Design review of a nanobody against actin-related protein 2/3 complex subunit 5

The target was actin-related protein 2/3 complex subunit 5 from Chromadorea, possibly a single domain of it: MSKNMQNTSYRKLDVDSFDPEQYDENDETVDTPGLGPDERAVQGFLSSNRLEDALHAALLSPPLKTKDQNVKDRATQLVTKVLQSFKNAEIEATVQKLSIEESDILMKYVYKSMEIGADAAVCQSLLAWHAQLVAKFGHGAIMRVFSGRQRL

The starting nanobody, numbered sequentially like the target, was: QVQLQESGGGLVQAGGSLRLSCAASGRTSGINYMGWFRQAPGKEREFVAAVYRSGDYTYNADSVKGRFTISRDNAKNTVSLQMNSLKPEDTAVYYCAALRRELDTGEQTMYWGQGTQVTVSS

This is the structural model for those sequences.
């Protein structure tokens, strides 16, 4: 059953039960696989204290279609590192600048990073970001995540 | 200031169940997430589960998916963790946590309980 709008239509979602699925190998689109963000570009922005630029760069080329779990895990670790670089007071303003597409990608990384079992300091950061993403983008962000079967 | 009080820990045989509960008091408006972390001897404190204030969004670590269920009662400011199919590796001190957002500044602070011991014997 498809997920519905706010309060009246949505039930408690168990986003942790997403299963990776094999995708159809009829693949006219395979020529542009996302293999993760450019790690050197992201690190360069971080070392220059350009945190918003680092985040935008980290959200590029999410490795959603690859089966290579090492690629997925490295991307998740990099995004998580960028998220931790923000002070909690900066998170709300930064989320206001994200596009809907960027917020959907970020939401997937947050879910994956928490599933890996991050330590308490990392999870505090992840939950702070998630709270602001939900506050701005609401139930629609959740519905978009469920309509896609690609996982990090 | 938020105060968190856990209950429900104890000794249980492998395969058994326990239900943890945590009550929040004090400045509870603005608590966006409540959840559970655990720390086994010699290990870092790790995430177990969390639930958003609406009750609609839950997270579970991979190690507990399918076995643990988190729920929240906002009228009582409590969060509960139903732990089924317990394994010896679930043995840890379990800490309640709450993430509260300060309305005026947007600052988000994590508050912790004192912890409750869960021991799973084989």
């Amino acid at each position: 059953m498809s997920k519905n709008m706010q309060n009246t239509s949505y039930r408690k979602l168990d986003v942790d039960s997403f299963d990776p699925e094999q995708y159809d190998e009829n693949d006219e689109t395979v020529d542009t696989p996302g293999l993760g963000p450019d790690e050197r570009a992201v690190q360069g922005f971080l070392s220059s204290n350009r945190l918003e630029d680092a985040l935008h760069a980290a959200l590029l080329s999410p490795p959603l279609k690859t089966k290579d779990q090492n690629v997925k895990d490295r991307a998740t670790q990099l995004v998580t590192k960028v998220l931790q670089s923000f002070k909690n007071a900066e998170i709300e303003a930064t989320v206001q600048k994200l596009s809907i597409e960027e917020s959907d990608i970020l939401m997937k990384y947050v879910y994956k990073s928490m599933e890996i079992g991050a330590d308490a300091a990392v999870c505090q950061s992840l939950l702070a970001w998630h709270a602001q993403l939900v506050a701005k983008f609401g139930h629609g962000a959740i519905m978009r995540v469920f309509s896609g079967r690609q996982r990090l | 200031q938020v105060q968190l009080q856990e209950s429900g820990g104890g000794l249980v045989q492998a395969g058994g169940s326990l239900r943890l509960s945590c009550a929040a008091s004090g400045r509870t408006s603005g608590i966006n997430y409540m959840g559970w972390f655990r720390q086994a001897p010699g290990k870092e404190r790790e995430f177990v589960a969390a639930v958003y204030r609406s009750g609609d969004y839950t997270y579970n670590a991979d190690s507990v998916k399918g076995r643990f269920t988190i729920s929240r009662d906002n009228a009582k400011n409590t969060v509960s963790l139903q732990m089924n199919s317990l394994k010896p590796e679930d043995t840890a001190v379990y800490y309640c946590a709450a993430l509260r957002r300060e309305l005026d500044t947007g600052e988000q602070t994590m508050y912790w309980g004192q912890g409750t011991q869960v021991t799973v014997s084989s």

All structures and binding effects described here were predicted by computation, and none was measured in a laboratory.

The first step, Y52K in the binder's CDR2, gave a large predicted loss against the starting design. The tyrosine had rested against the target's A131 and V134, and with lysine there the complex could not be modelled reliably. A flexible, charged side chain was probably a poor substitute for a ring on these small nonpolar residues.

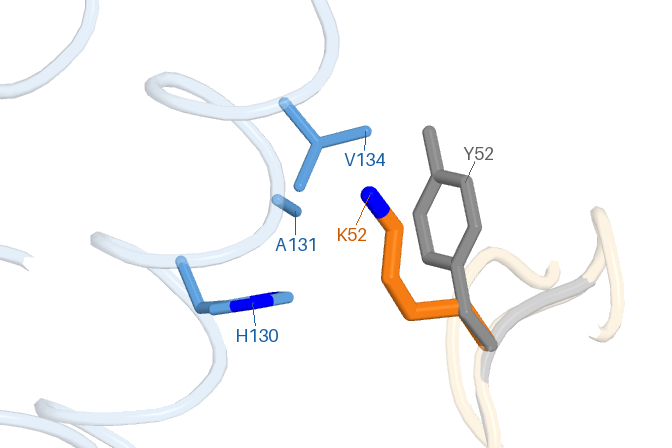
Y52K overlaid on the earlier design's pose near target H130, A131 and V134, with the old side chain in gray, the new one in orange and the target's residues in blue. The close-ups each come from a single predicted structure, whose polar contacts are dashed; the text goes by what most predictions agree on, which may be fewer bonds.

Y52D, at the same position, brought a predicted loss. Aspartate likewise left no dependable model of the complex. Since both charges fared worse than tyrosine, the patch at target A131 and V134 seemed to prefer an uncharged partner, though these edits did not show whether it had to be aromatic. Y52 stayed.

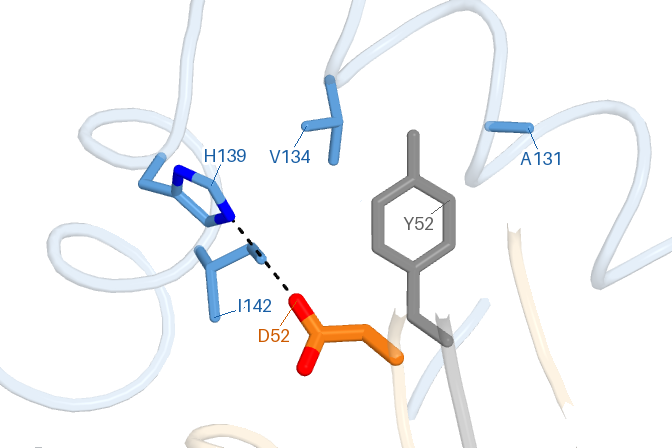
Y52D with target A131, V134, H139 and I142.

In CDR1, N32I left predicted binding essentially unchanged. Isoleucine touched the target's A131 just as asparagine had, while the binder's L99 lost its contact with target A128. The more hydrophobic side chain found no additional partner, and the edit was not kept.

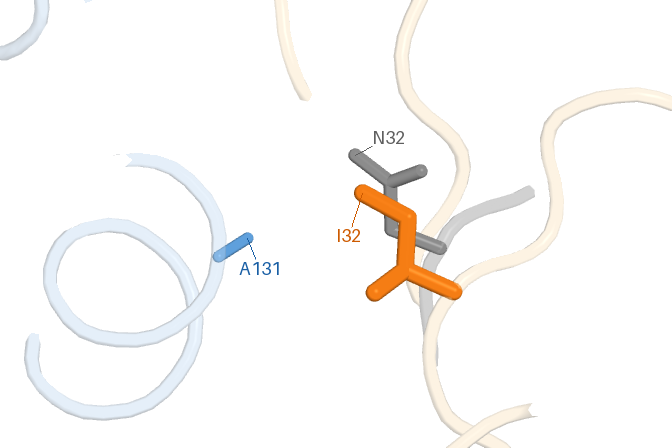
N32I beside target A131.

The CDR2 edit D56L also made no appreciable predicted difference. The aspartate had had no consistent contact with the target, and leucine only grazed the target's H139. The position apparently lay too far toward the rim for a nonpolar side chain to bury much surface, so the starting design remained the best design so far.

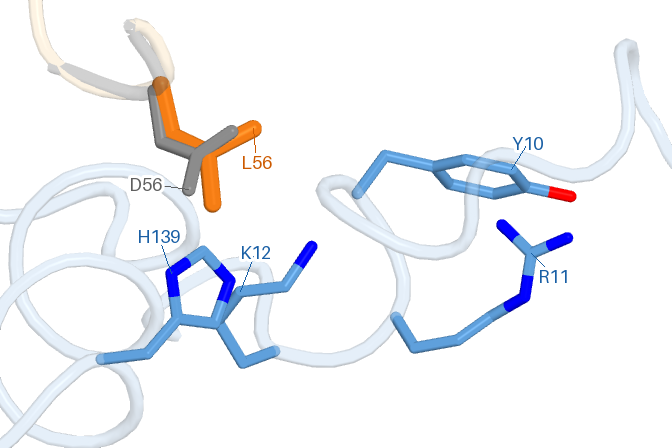
D56L with target Y10, R11, K12 and H139.

A predicted loss followed Y59T, also in CDR2. The tyrosine had lain against the target's Y111, M114 and H130 and had formed a hydrogen bond with that histidine. The threonine variant could not be placed on the target with any certainty. Threonine has a hydroxyl too, but it was presumably too short to fill the space the ring had occupied.

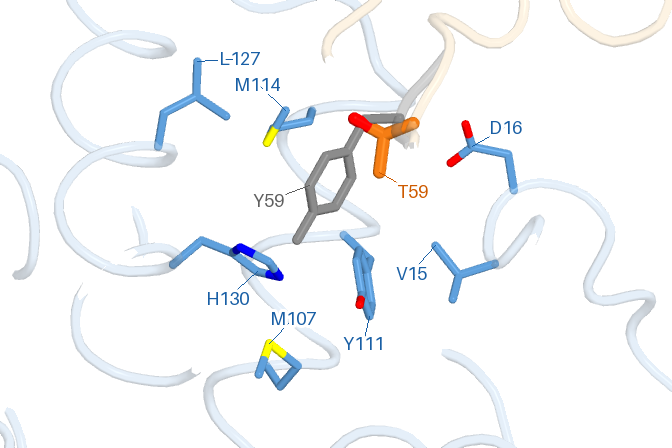
Y59T overlaid on the earlier design's pose, with target residues including Y111, M114, L127 and H130.

Y59F produced a large predicted gain. Phenylalanine gave up the hydrogen bond to target H130, kept the ring's contacts with Y111, M114 and H130, and also reached the target's L127. Read alongside the threonine result, this suggested that the ring was what mattered in this largely hydrophobic pocket. Burying a hydroxyl means stripping water from it, a cost that its hydrogen bond may not have repaid. The Y59F variant became the best design so far and the basis for the next step.

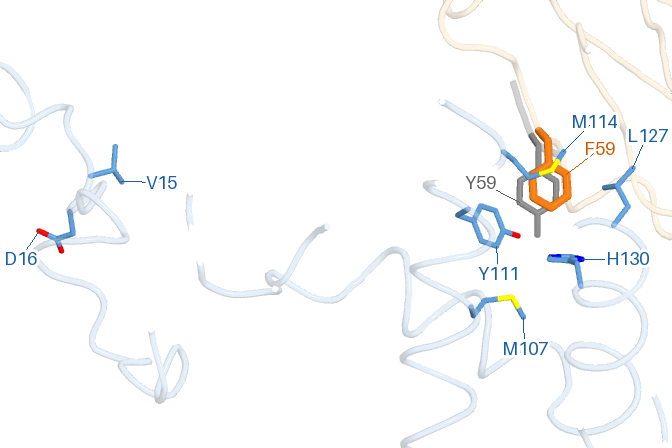
Y59F among target residues including Y111, M114, L127 and H130.

Y33L, in CDR1, led to a large predicted loss. The tyrosine had covered the target's L127, H130 and A131, with a hydrogen bond to H130. Leucine yielded no trustworthy binding arrangement, which suggested that hydrophobicity alone was not enough on this stretch of helix.

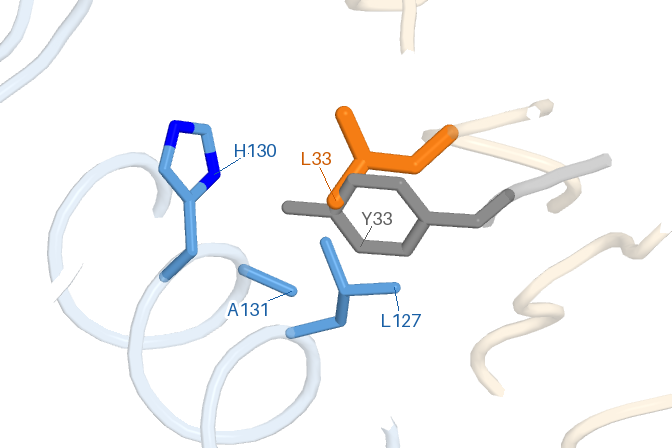
Y33L with target L127, H130 and A131.

With Y33D, the predicted loss was again large, and the binder's placement was uncertain. Aspartate can accept hydrogen bonds, but it is much shorter than tyrosine and would have put a charge near the target's nonpolar L127 and A131.

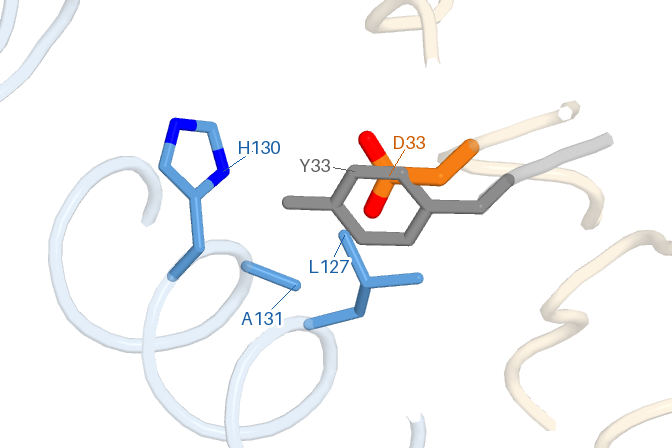
Y33D with target L127, H130 and A131.

Y33F resulted in a predicted loss, milder than with leucine or aspartate. The ring still met the target's L127 and H130, but the hydrogen bond to H130 and the contact with A131 were gone. Both ring and hydroxyl therefore appeared to contribute. The same substitution had helped at binder position 59, even though each tyrosine bonded to the same histidine, so a hydrogen bond in the model did not by itself show whether a hydroxyl was worth keeping.

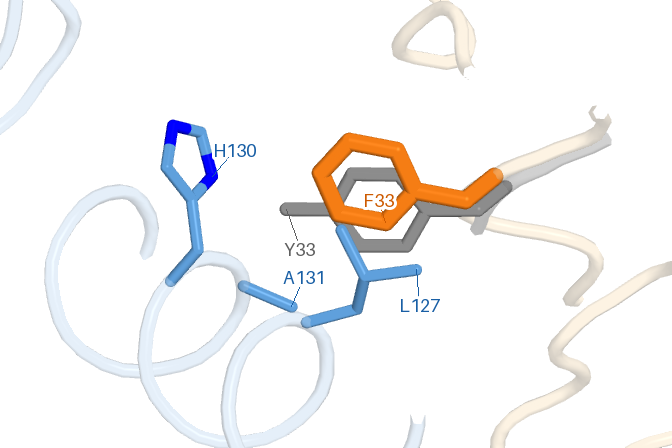
Y33F with target L127, H130 and A131.

In CDR3, M110Q came out as a predicted loss. Both side chains sat against the target's Q124, so the contacts did not explain the difference. Methionine may simply have tolerated partial burial better than a polar amide, and it was retained.

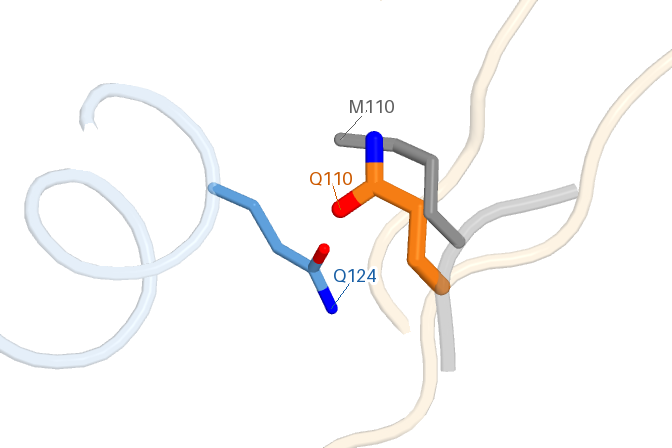
M110Q beside target Q124.

Back in CDR1, Y33N caused a large predicted loss, with no well-defined complex. Asparagine offered hydrogen bonding without a charge, but probably lacked the reach and flat surface with which tyrosine had engaged the target's L127, H130 and A131. Aspartate's charge was thus unlikely to have been its only problem.

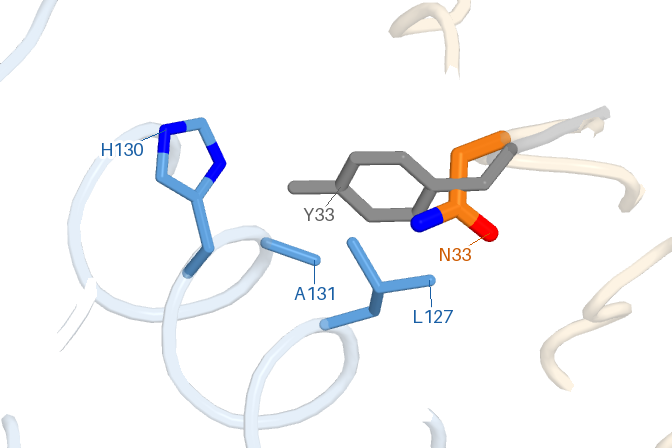
Y33N overlaid on the earlier design's pose near target L127, H130 and A131.

The CDR3 edit E107D delivered a predicted gain. Neither glutamate nor aspartate made lasting contact with the target, but other residues in the loop gained contacts: the binder's L99 now touched target Q124, and the binder's Q108 formed a backbone hydrogen bond to that same residue. The benefit was probably indirect, with the shorter side chain letting CDR3 settle differently against the helix. The best design so far now carried Y59F/E107D.

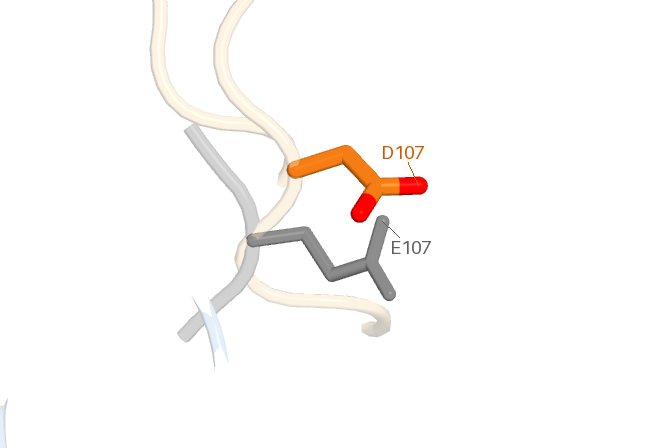
E107D, with no target residue close enough to be drawn.

On that background, Y33M gave a large predicted loss. Here the tyrosine had contacted the target's L127 and A131 and had hydrogen-bonded to H130 and to the backbone of A131. Methionine, though long and hydrophobic, produced no reliable model. Like the other substitutions at this position, it pointed to a need for a rigid ring with a polar tip.

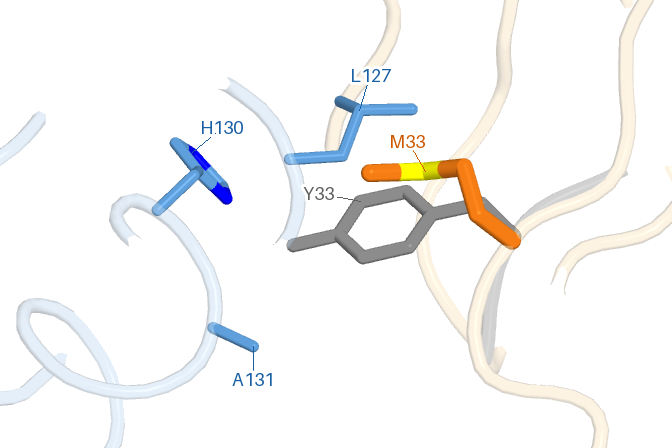
Y33M overlaid on the earlier design's pose near target L127, H130 and A131.

For Y57F in CDR2, the outcome was a predicted loss. Tyrosine had spanned the target's H130, V134, H139 and I142, whereas phenylalanine kept only H139 and I142. Elsewhere, the binder's N32 gained contact with target A131, and its R45 gained packing and a backbone hydrogen bond with target A120. However, the binder's Y33 lost its bond to the A131 backbone, and L99 and Q108 lost their links to target Q124. These scattered changes suggested that the hydroxyl helped set how the whole binder sat, and Y57 was kept.

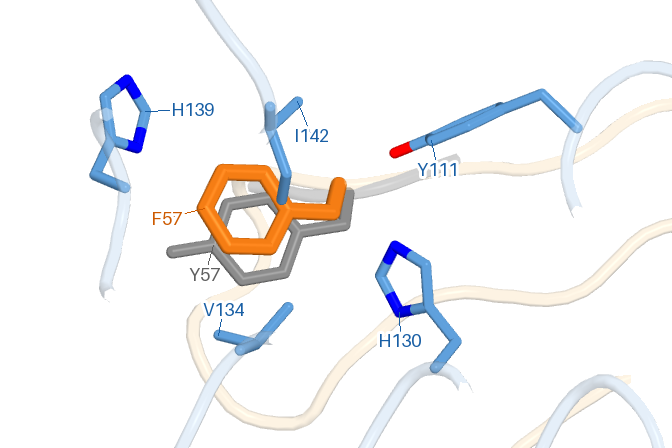
Y57F with target Y111, H130, V134, H139 and I142.

Q108F, in CDR3, yielded a predicted gain. Glutamine had touched the target's A128 and made a backbone hydrogen bond to Q124. Phenylalanine preserved both and extended its contacts to the target's N88 and A131. Alanines leave a shallow nonpolar surface on a helix, which a flat ring probably covered better than an amide could. This edit was kept.

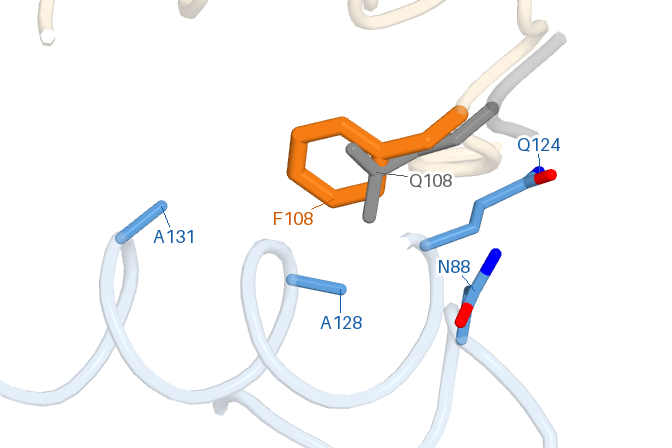
Q108F with target N88, Q124, A128 and A131.

The best design overall combined Y59F/E107D/Q108F and showed a large predicted gain over the start, with a confidently modelled interface. Its sequence was: QVQLQESGGGLVQAGGSLRLSCAASGRTSGINYMGWFRQAPGKEREFVAAVYRSGDYTFNADSVKGRFTISRDNAKNTVSLQMNSLKPEDTAVYYCAALRRELDTGDFTMYWGQGTQVTVSS

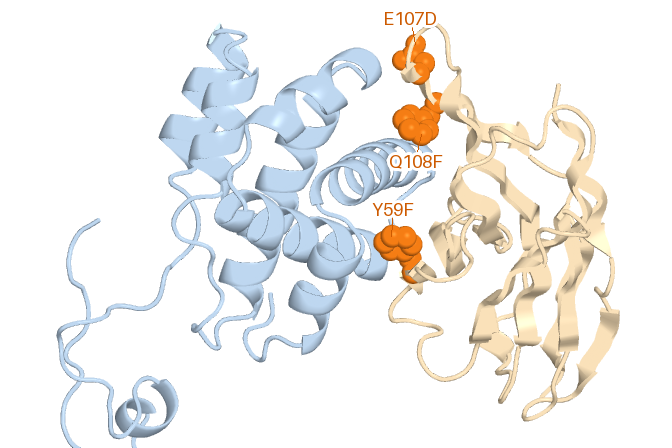
The whole final complex, with the target in pale blue, the binder in pale orange and the side chains that differ from the start as orange spheres.

Overall, the predictions favored aromatic side chains around the target helix running from A120 to V134. Binder position 59 did best with phenylalanine against target Y111, M114, L127 and H130, and position 108 with phenylalanine over target N88, A128 and A131. Tyrosine was preferred at binder position 33, where it bonded to target H130 and the helix backbone, and at position 57, where it bonded to target H139 in the final model. In CDR3, methionine at 110 and the shorter acid at 107 were favored.

The rest of the modelled interface was not tested by edits. The binder's framework residues F37, F47 and W112 covered the region of target M114, G117, A120 and C123, and its L99 met target Q124 and L127. The binder's K65 and R101 formed salt bridges with target E115 and E92, respectively, while its D62 made a backbone hydrogen bond with E115 despite their like charges.

The predictions argued against any of the tested replacements for binder Y33, a small residue at 59, removing the hydroxyl at 57, or an amide at 110. They also disfavored a charge at 52, although Y52 was no longer among the final model's contacts. Extra hydrophobicity at binder positions 32 and 56 offered no predicted benefit.